The target is a type II toxin-antitoxin system PemK/MazF family toxin from the Bacteroidota/Chlorobiota group.

Target sequence: MKKGDIVIVPFPFTDLSSQKRRPACVLLNTKIDVVLAFISTKLYYEPAFSIRLNPSDENGLKRESIIRIDKIVTLDSELVIGKLGEISSNEILELNNKMISCYRLKNYNP

Starting antibody Fv, with heavy (HC) and light (LC) chains each numbered sequentially: VH: EVQLVESGPSLVKPSQTLSLTCSVTGDSITKYQWNWIRKFPGNKLEFMGYINSLGNTLYKPSLKSRISITRDTSKNQYFLQLNSVTAEDTATYYCARVWGRGNFGLGIFLYWGQGTSVTVSS VL: DIQMTQTTSSLSASLGDGITISCRASQDIDKDLNWYQQKPDGTVKLLIYYTSRLNSGVPSRFSGSGSGTDYSLTISNLEQEDIATYFCQQDYSDIPTFGGGTKLEIK

Predicted starting complex, target first:
Amino acid sequence: MKKGDIVIVPFPFTDLSSQKRRPACVLLNTKIDVVLAFISTKLYYEPAFSIRLNPSDENGLKRESIIRIDKIVTLDSELVIGKLGEISSNEILELNNKMISCYRLKNYNP
Amino acid sequence: EVQLVESGPSLVKPSQTLSLTCSVTGDSITKYQWNWIRKFPGNKLEFMGYINSLGNTLYKPSLKSRISITRDTSKNQYFLQLNSVTAEDTATYYCARVWGRGNFGLGIFLYWGQGTSVTVSS
Amino acid sequence: DIQMTQTTSSLSASLGDGITISCRASQDIDKDLNWYQQKPDGTVKLLIYYTSRLNSGVPSRFSGSGSGTDYSLTISNLEQEDIATYFCQQDYSDIPTFGGGTKLEIK
């Protein structure tokens, strides 16, 4: 798993026995854990926190969706059910730019 | 462009093993989920099983005791073996790739081969 | 298994007409319904996925609709190249299943 992969995870929020599955975008893989941004089909949301995804063969989605960069979770890597696909290089650039702005990140290297 | 081509015998005797090859060009079989589907006389289509990008398989339960799907990543090919065939296995056999670059099968068949006709008869 | 039914096995229509092909699932499949075209030469193409989304390169005269158990494919302004057999297929369950097909002839 790498940044930009779209994976299917159990919906762990309120029901440990839930049969619901959710797509999510991988932000970081530490080998033991994976850091994910959730993907939603509710397209009406703050644009500064959203990356729009159109369904494609590459990303494996079948519905228009957004990556919610404000809705991040860390899960045990063993909870990942499978990989649907991956986002494009343009979508990676948009993700990076919006995360930098949203989280007020700065480069302090001299 | 992705292309899939089925090959194998057109005639197989009852009780023998049917063996088919799917040759893939235009992309690597290690990236996707690859399927076998057959069409019986009378236009009945049946999903048989898949091999995914990790090499894991899923088979239709009614076939599970007789079916094997394998791959050779160096040749960019995957294979169907169906044991103990009967006349009811007479069909056109298709290889197909599912939608999505991953190992989780969504069951949307984006690319199909031309199909190969197989008759099971004495 | 989820059974998929196309009650019309064949249709005959004229160039320029519109037609609708029905597909019914034995249970609610939550719009996980795809349509395929098989031409007389045997080639199979994905037309529509997720009930209504056109695959790349598919003409806009093809459309899909439905929900729950009832789905349809509509072809408007029929052309000679539309002579084919059309199959619906569900991907709601881990084991996909297909309708029996509807053969379209242009007359």

All structures and effects on binding described here are a model's predictions, presumably reasonable but never measured.

The first candidate combined HC W99M and HC G102Y, and was a much poorer predicted binder than the starting design. In CDR-H3, HC Trp99 had rested against the target's Ser56, Asp57 and Gly60 and hydrogen-bonded to the backbone of Ser56 and Leu61, while HC Gly102 only grazed target Lys83 and Leu84. The mutant could not be placed reliably on the toxin. Methionine lacks the indole's flat face and NH donor, and tyrosine may have crowded the loop, so either could have been responsible.

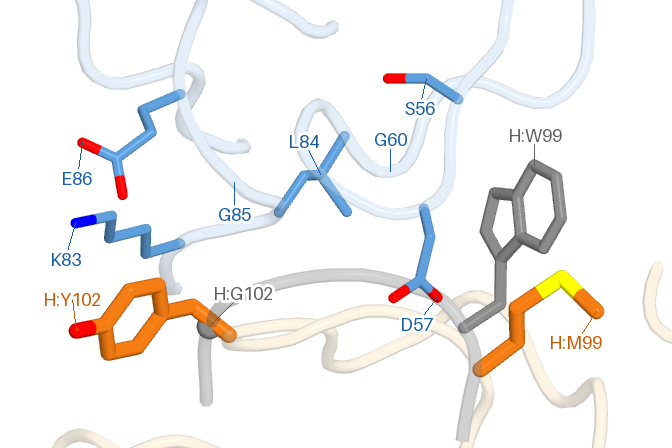
HC W99M and HC G102Y near target Ser56, Asp57, Gly60 and Lys83 to Glu86, with old side chains in gray, new ones in orange and target residues in blue. The close-ups each come from a single predicted structure, whose polar contacts are dashed; the description keeps to bonds found in a majority of the models.

LC D91E, in CDR-L3, gave a comparable predicted binder. Glutamate kept the aspartate's salt bridge to target Lys62, although HC Ile108 stopped packing against that lysine. The site apparently had room for the extra methylene but gained nothing from it, and the starting design remained the current lead.

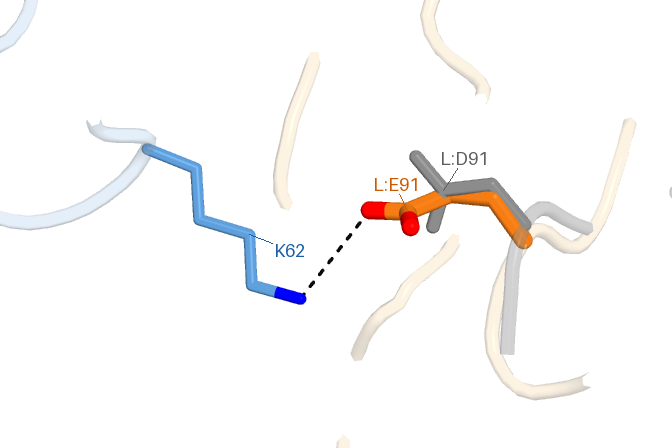
LC D91E beside target Lys62.

With HC R97K, the candidate was neither a better nor a poorer predicted binder. Lysine at the base of CDR-H3 formed the same salt bridge to target Asp57 as arginine had, suggesting that either positive group could serve. The mutation was not kept.

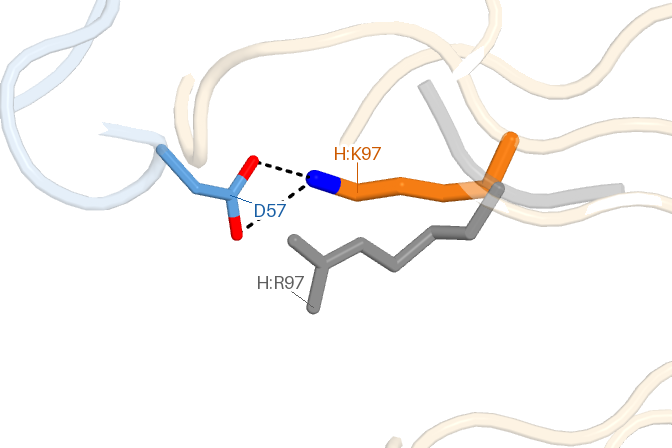
HC R97K beside target Asp57.

Pairing HC R97K with HC F104Q produced a poorer predicted binder. HC Phe104 had covered a largely hydrophobic patch on the target's strands, made of Ile8, Ile81, Gly82 and Leu84. Glutamine kept the main-chain hydrogen bond to target Lys83 but no longer packed against Ile8 or Leu84. HC Lys97 now failed to hold target Asp57, and hydrogen bonds from HC Trp99, Gly100 and Arg101 were lost, although HC Asn52 and Asn56 reached the backbone of target Ile81. Since HC R97K alone had been harmless, losing the phenyl ring was the likelier cause.

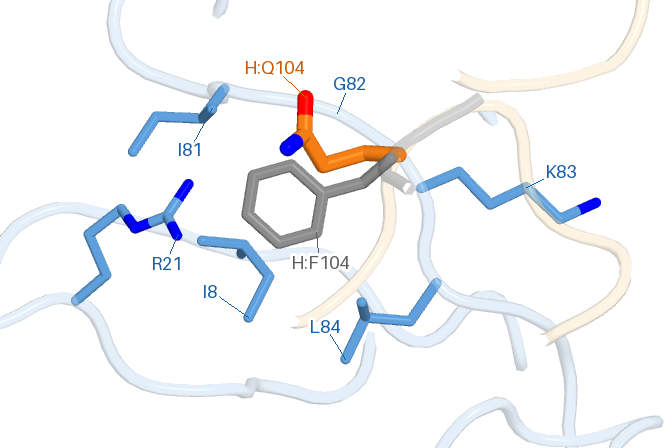
HC F104Q among target Ile8, Arg21 and Ile81 to Leu84.

HC L106Y made a better predicted binder. At this CDR-H3 position, leucine had packed only against target Leu84, whereas tyrosine reached Lys62 as well. The longer, flat side chain probably helped by spanning the gap between the target's strand and its neighboring loop. This candidate became the current lead.

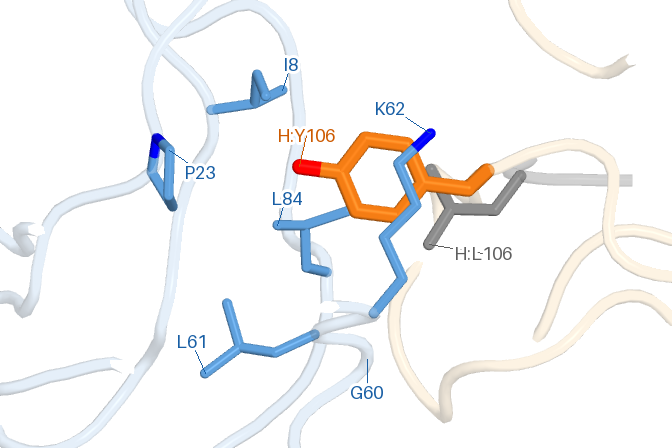
HC L106Y with target Ile8, Pro23, Gly60, Leu61, Lys62 and Leu84.

Next came HC Y32R with HC V98T, and the result was a better predicted binder. HC residue 32, in CDR-H1, had no stable contact with the target as either tyrosine or arginine, and HC residue 98, in CDR-H3, only brushed target Asp57 before and after. The one gain was elsewhere, where HC Tyr106 added packing against target Leu61. These contacts did not clearly explain the improvement or assign it to either mutation. Both were carried into the current lead.

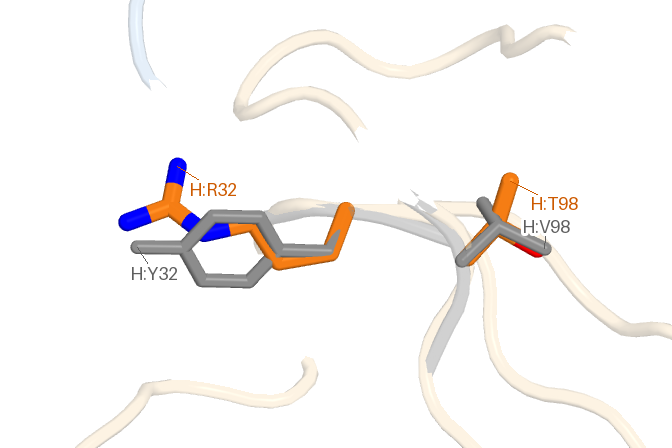
HC V98T and HC Y32R, with no target residue near enough to be drawn.

The candidate carrying LC Y50D and LC D91N was about as good a predicted binder as the current lead. In CDR-L2, LC Tyr50 had packed against target Lys62 and Arg63 and hydrogen-bonded to Arg63. Aspartate still lay against both and formed a salt bridge with the arginine, while LC Asn91 gave up the salt bridge to Lys62. HC Ile108 and LC Tyr49 also left that lysine, but new contacts appeared from HC Trp99 to target Pro55, HC Tyr106 to target Ile8, and LC Asp30 to target Arg63. Gains and losses seemed to cancel, and neither mutation was retained.

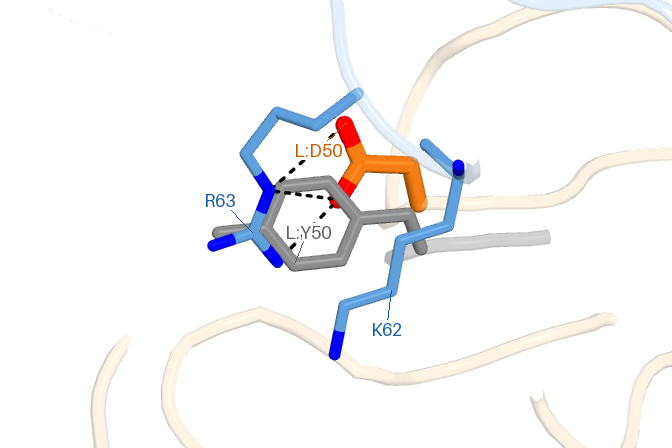
LC Y50D beside target Lys62 and Arg63.

HC G105P together with HC Y106W yielded a poorer predicted binder. Like the glycine before it, proline made only marginal contact with the target. Tryptophan kept target Lys62 and Leu84, exchanged Leu61 for Ile8, and hydrogen-bonded to the backbone of Gly60. Meanwhile HC Arg101 lost its hold on target Asp57, and HC Arg32 engaged Asp57 and Glu58. A stiffer backbone or a bulkier ring may have shifted CDR-H3 unfavorably, but the two effects could not be separated.

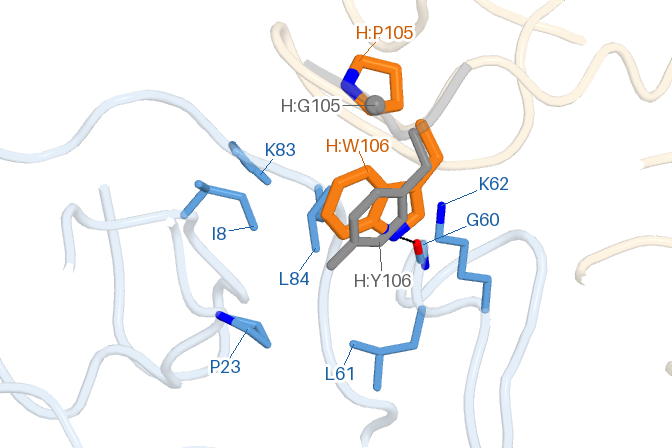
HC Y106W and HC G105P near target Ile8, Pro23, Gly60 to Lys62, Lys83 and Leu84.

Combining HC S53A with LC D91Y gave a better predicted binder. HC residue 53, in CDR-H2, stayed clear of the target in both forms. LC Tyr91 replaced the salt bridge to target Lys62 with packing, which an aromatic ring can do well against a lysine's long side chain. Elsewhere, HC Arg32 formed salt bridges with target Asp57 and Glu58 and a hydrogen bond to the Asp57 backbone. HC Arg101 gave up its salt bridge to Asp57, and HC Gly102 its main-chain bond to target Leu84. The tyrosine was the more direct explanation, but neither mutation was tested alone, and both joined the current lead.

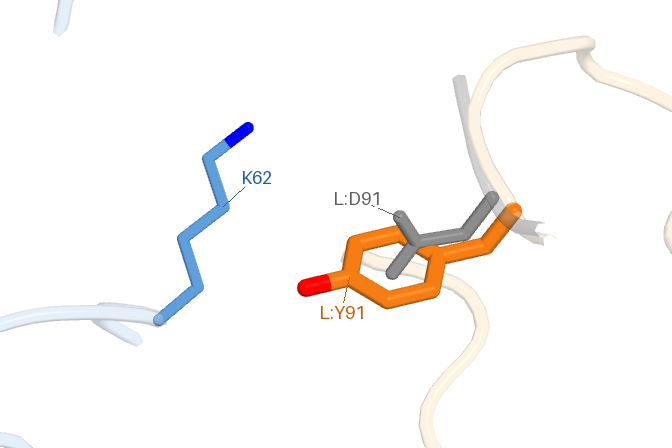
LC D91Y beside target Lys62.

LC Y50D on its own made a much poorer predicted binder. Aspartate again formed a salt bridge with target Arg63, but this time the packing against Lys62 disappeared, and HC Arg32 lost target Asp57 and Glu58 as HC Arg101 returned to Asp57. The same mutation had been tolerated earlier alongside LC Asn91, when it still touched Lys62. Its cost therefore seemed to depend on the surrounding residues, perhaps on whether that lysine stayed covered.

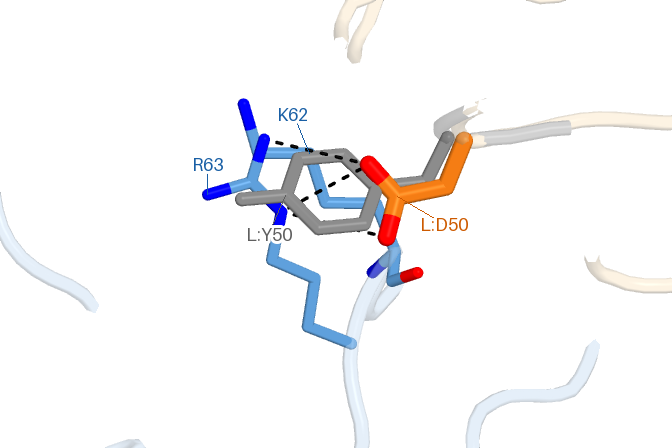
LC Y50D with target Lys62 and Arg63.

A candidate with HC W99D and HC F104W was a far poorer predicted binder. No dependable complex emerged, so the new contacts were unknown. HC Trp99 had been lying along the target loop from Pro55 to Gly60, and aspartate would remove that broad surface while bringing a negative charge near target Asp57. Tryptophan might also have been too large for the patch that HC Phe104 filled.

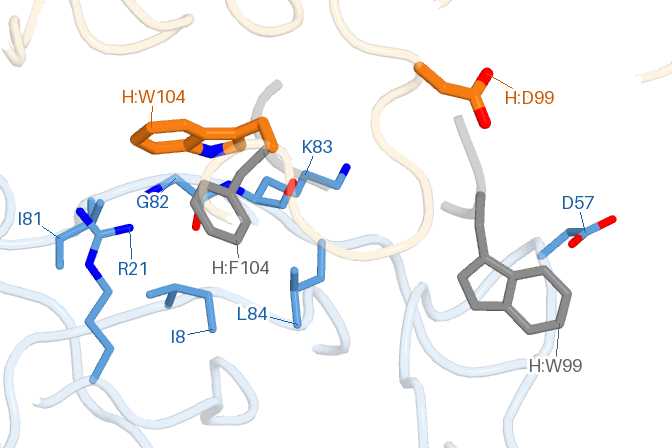
HC F104W and HC W99D near target Ile8, Arg21, Asp57 and Ile81 to Leu84.

HC Y106Q resulted in a poorer predicted binder. Tyrosine had packed against target Leu61, Lys62 and Leu84, whereas glutamine merely skimmed Gly60 and Lys62. Together with the earlier gain over leucine, this suggested that the position needed both reach and a broad nonpolar face.

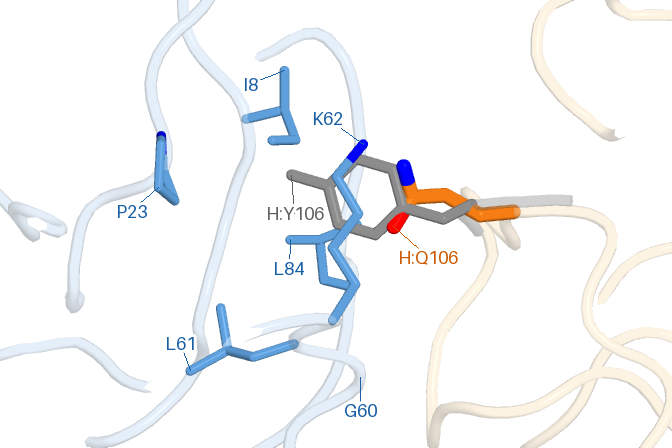
HC Y106Q with target Ile8, Pro23, Gly60, Leu61, Lys62 and Leu84.

With HC G100Y, the design was a much poorer predicted binder. HC Gly100 had hydrogen-bonded through its main chain to target Asp57, including that residue's backbone, and the mutant had no convincing placement on the target. So close an approach probably left no room for a ring, or required a conformation that glycine adopts most easily.

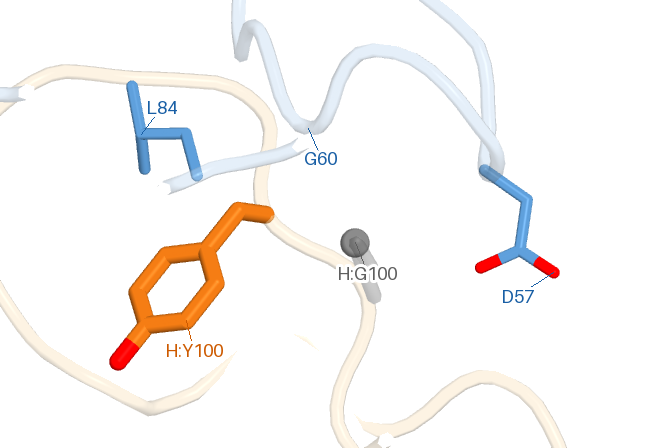
HC G100Y, overlaid on the earlier design's pose, near target Asp57, Gly60 and Leu84.

HC G100E with LC Y50W gave a far poorer predicted binder. The model found no trustworthy binding mode. Glutamate would add bulk where HC Gly100 had met target Asp57, along with a like charge, and tryptophan might have disturbed the fit that LC Tyr50 had made with target Lys62 and Arg63. Losing the glycine could have been enough, leaving the tryptophan's effect unknown.

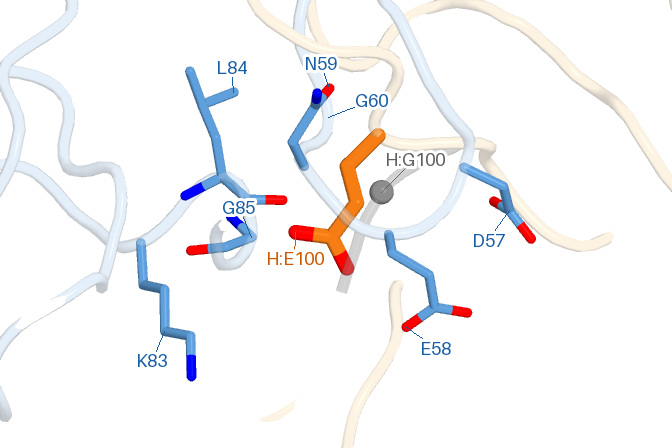
HC G100E, superimposed on the earlier design's pose, near target Asp57 to Gly60 and Lys83 to Gly85.

The HC L110R candidate was a much poorer predicted binder. Leucine, near the end of CDR-H3, had packed against target Asp57, and arginine kept that contact while adding a salt bridge. However, HC Gly100 lost a hydrogen bond to Asp57, HC Tyr106 came off target Leu61, and LC Arg53 came off target Pro55. With HC Arg32 and Arg97 already paired to that aspartate, another arginine probably crowded the site and unsettled its neighbors.

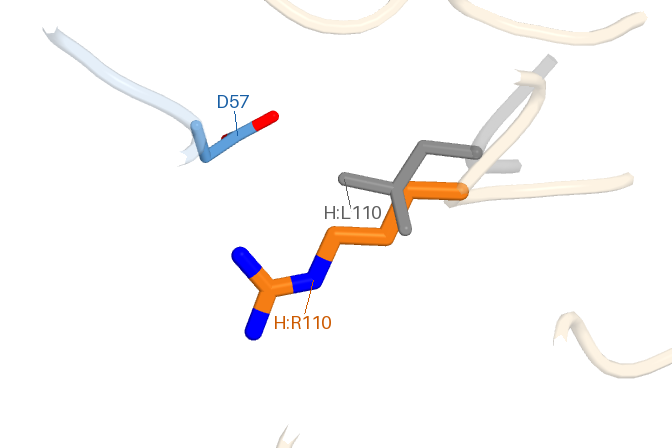
HC L110R beside target Asp57.

HC R32T combined with HC G100F produced a far poorer predicted binder. Its position on the target was too uncertain to interpret. Threonine could not supply the salt bridges from HC Arg32 to target Asp57 and Glu58, and phenylalanine put a ring where HC Gly100 had approached Asp57. Given the result with tyrosine there, the cost of losing the arginine could not be judged.

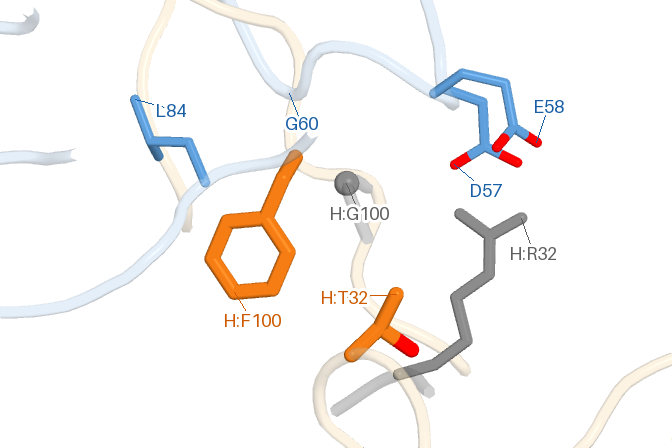
HC G100F and HC R32T, overlaid on the earlier design's pose, near target Asp57, Glu58, Gly60 and Leu84.

The best design overall carried HC Y32R, S53A, V98T and L106Y, plus LC D91Y. It was a much better predicted binder than the starting Fv, with a confidently modelled interface.

Its sequence was: VH: EVQLVESGPSLVKPSQTLSLTCSVTGDSITKRQWNWIRKFPGNKLEFMGYINALGNTLYKPSLKSRISITRDTSKNQYFLQLNSVTAEDTATYYCARTWGRGNFGYGIFLYWGQGTSVTVSS VL: DIQMTQTTSSLSASLGDGITISCRASQDIDKDLNWYQQKPDGTVKLLIYYTSRLNSGVPSRFSGSGSGTDYSLTISNLEQEDIATYFCQQYYSDIPTFGGGTKLEIK

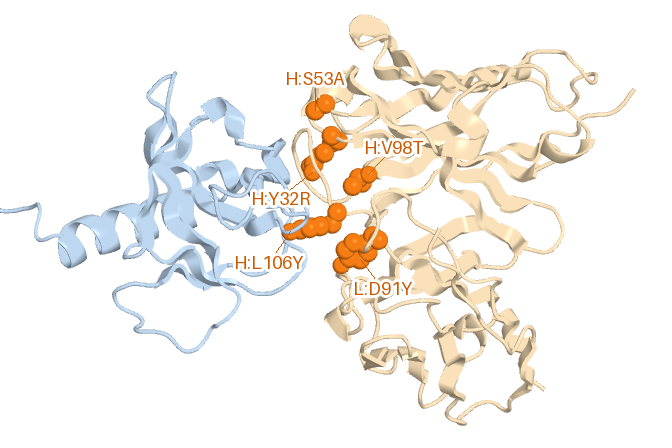
The whole final complex, with the target in pale blue, the binder in pale orange and side chains that differ from the start as orange spheres.

Across the run, the predictions favored a CDR-H3 that gripped both the target's Pro55 to Arg63 loop and its strand from Ile81 to Glu86. On the loop, they favored the indole of HC Trp99 and a glycine at HC 100 for main-chain bonding to target Asp57. The target's acidic residues were met by positive side chains: HC Arg97 (or lysine) at Asp57, HC Arg32 at Asp57 and Glu58, and HC Arg101 at Glu58 and Glu86. On the strand, HC Arg101, Asn103 and Phe104 paired with the backbone of target Lys83 and Leu84, while HC Phe104 covered the hydrophobic patch and HC Tyr106 bridged back to the loop. Around target Lys62 and Arg63, the preferred arrangement was aromatic, with LC Tyr49, Tyr50 and Tyr91 beside a salt bridge from LC Asp32.

The predictions argued against replacing HC Gly100 or Trp99, putting glutamine in place of the rings at HC 104 or 106, and combining proline at HC 105 with tryptophan at HC 106. They also warned against chasing salt bridges at the expense of fit, since both HC L110R and, in the best design, LC Y50D gained one and still made much poorer predicted binders.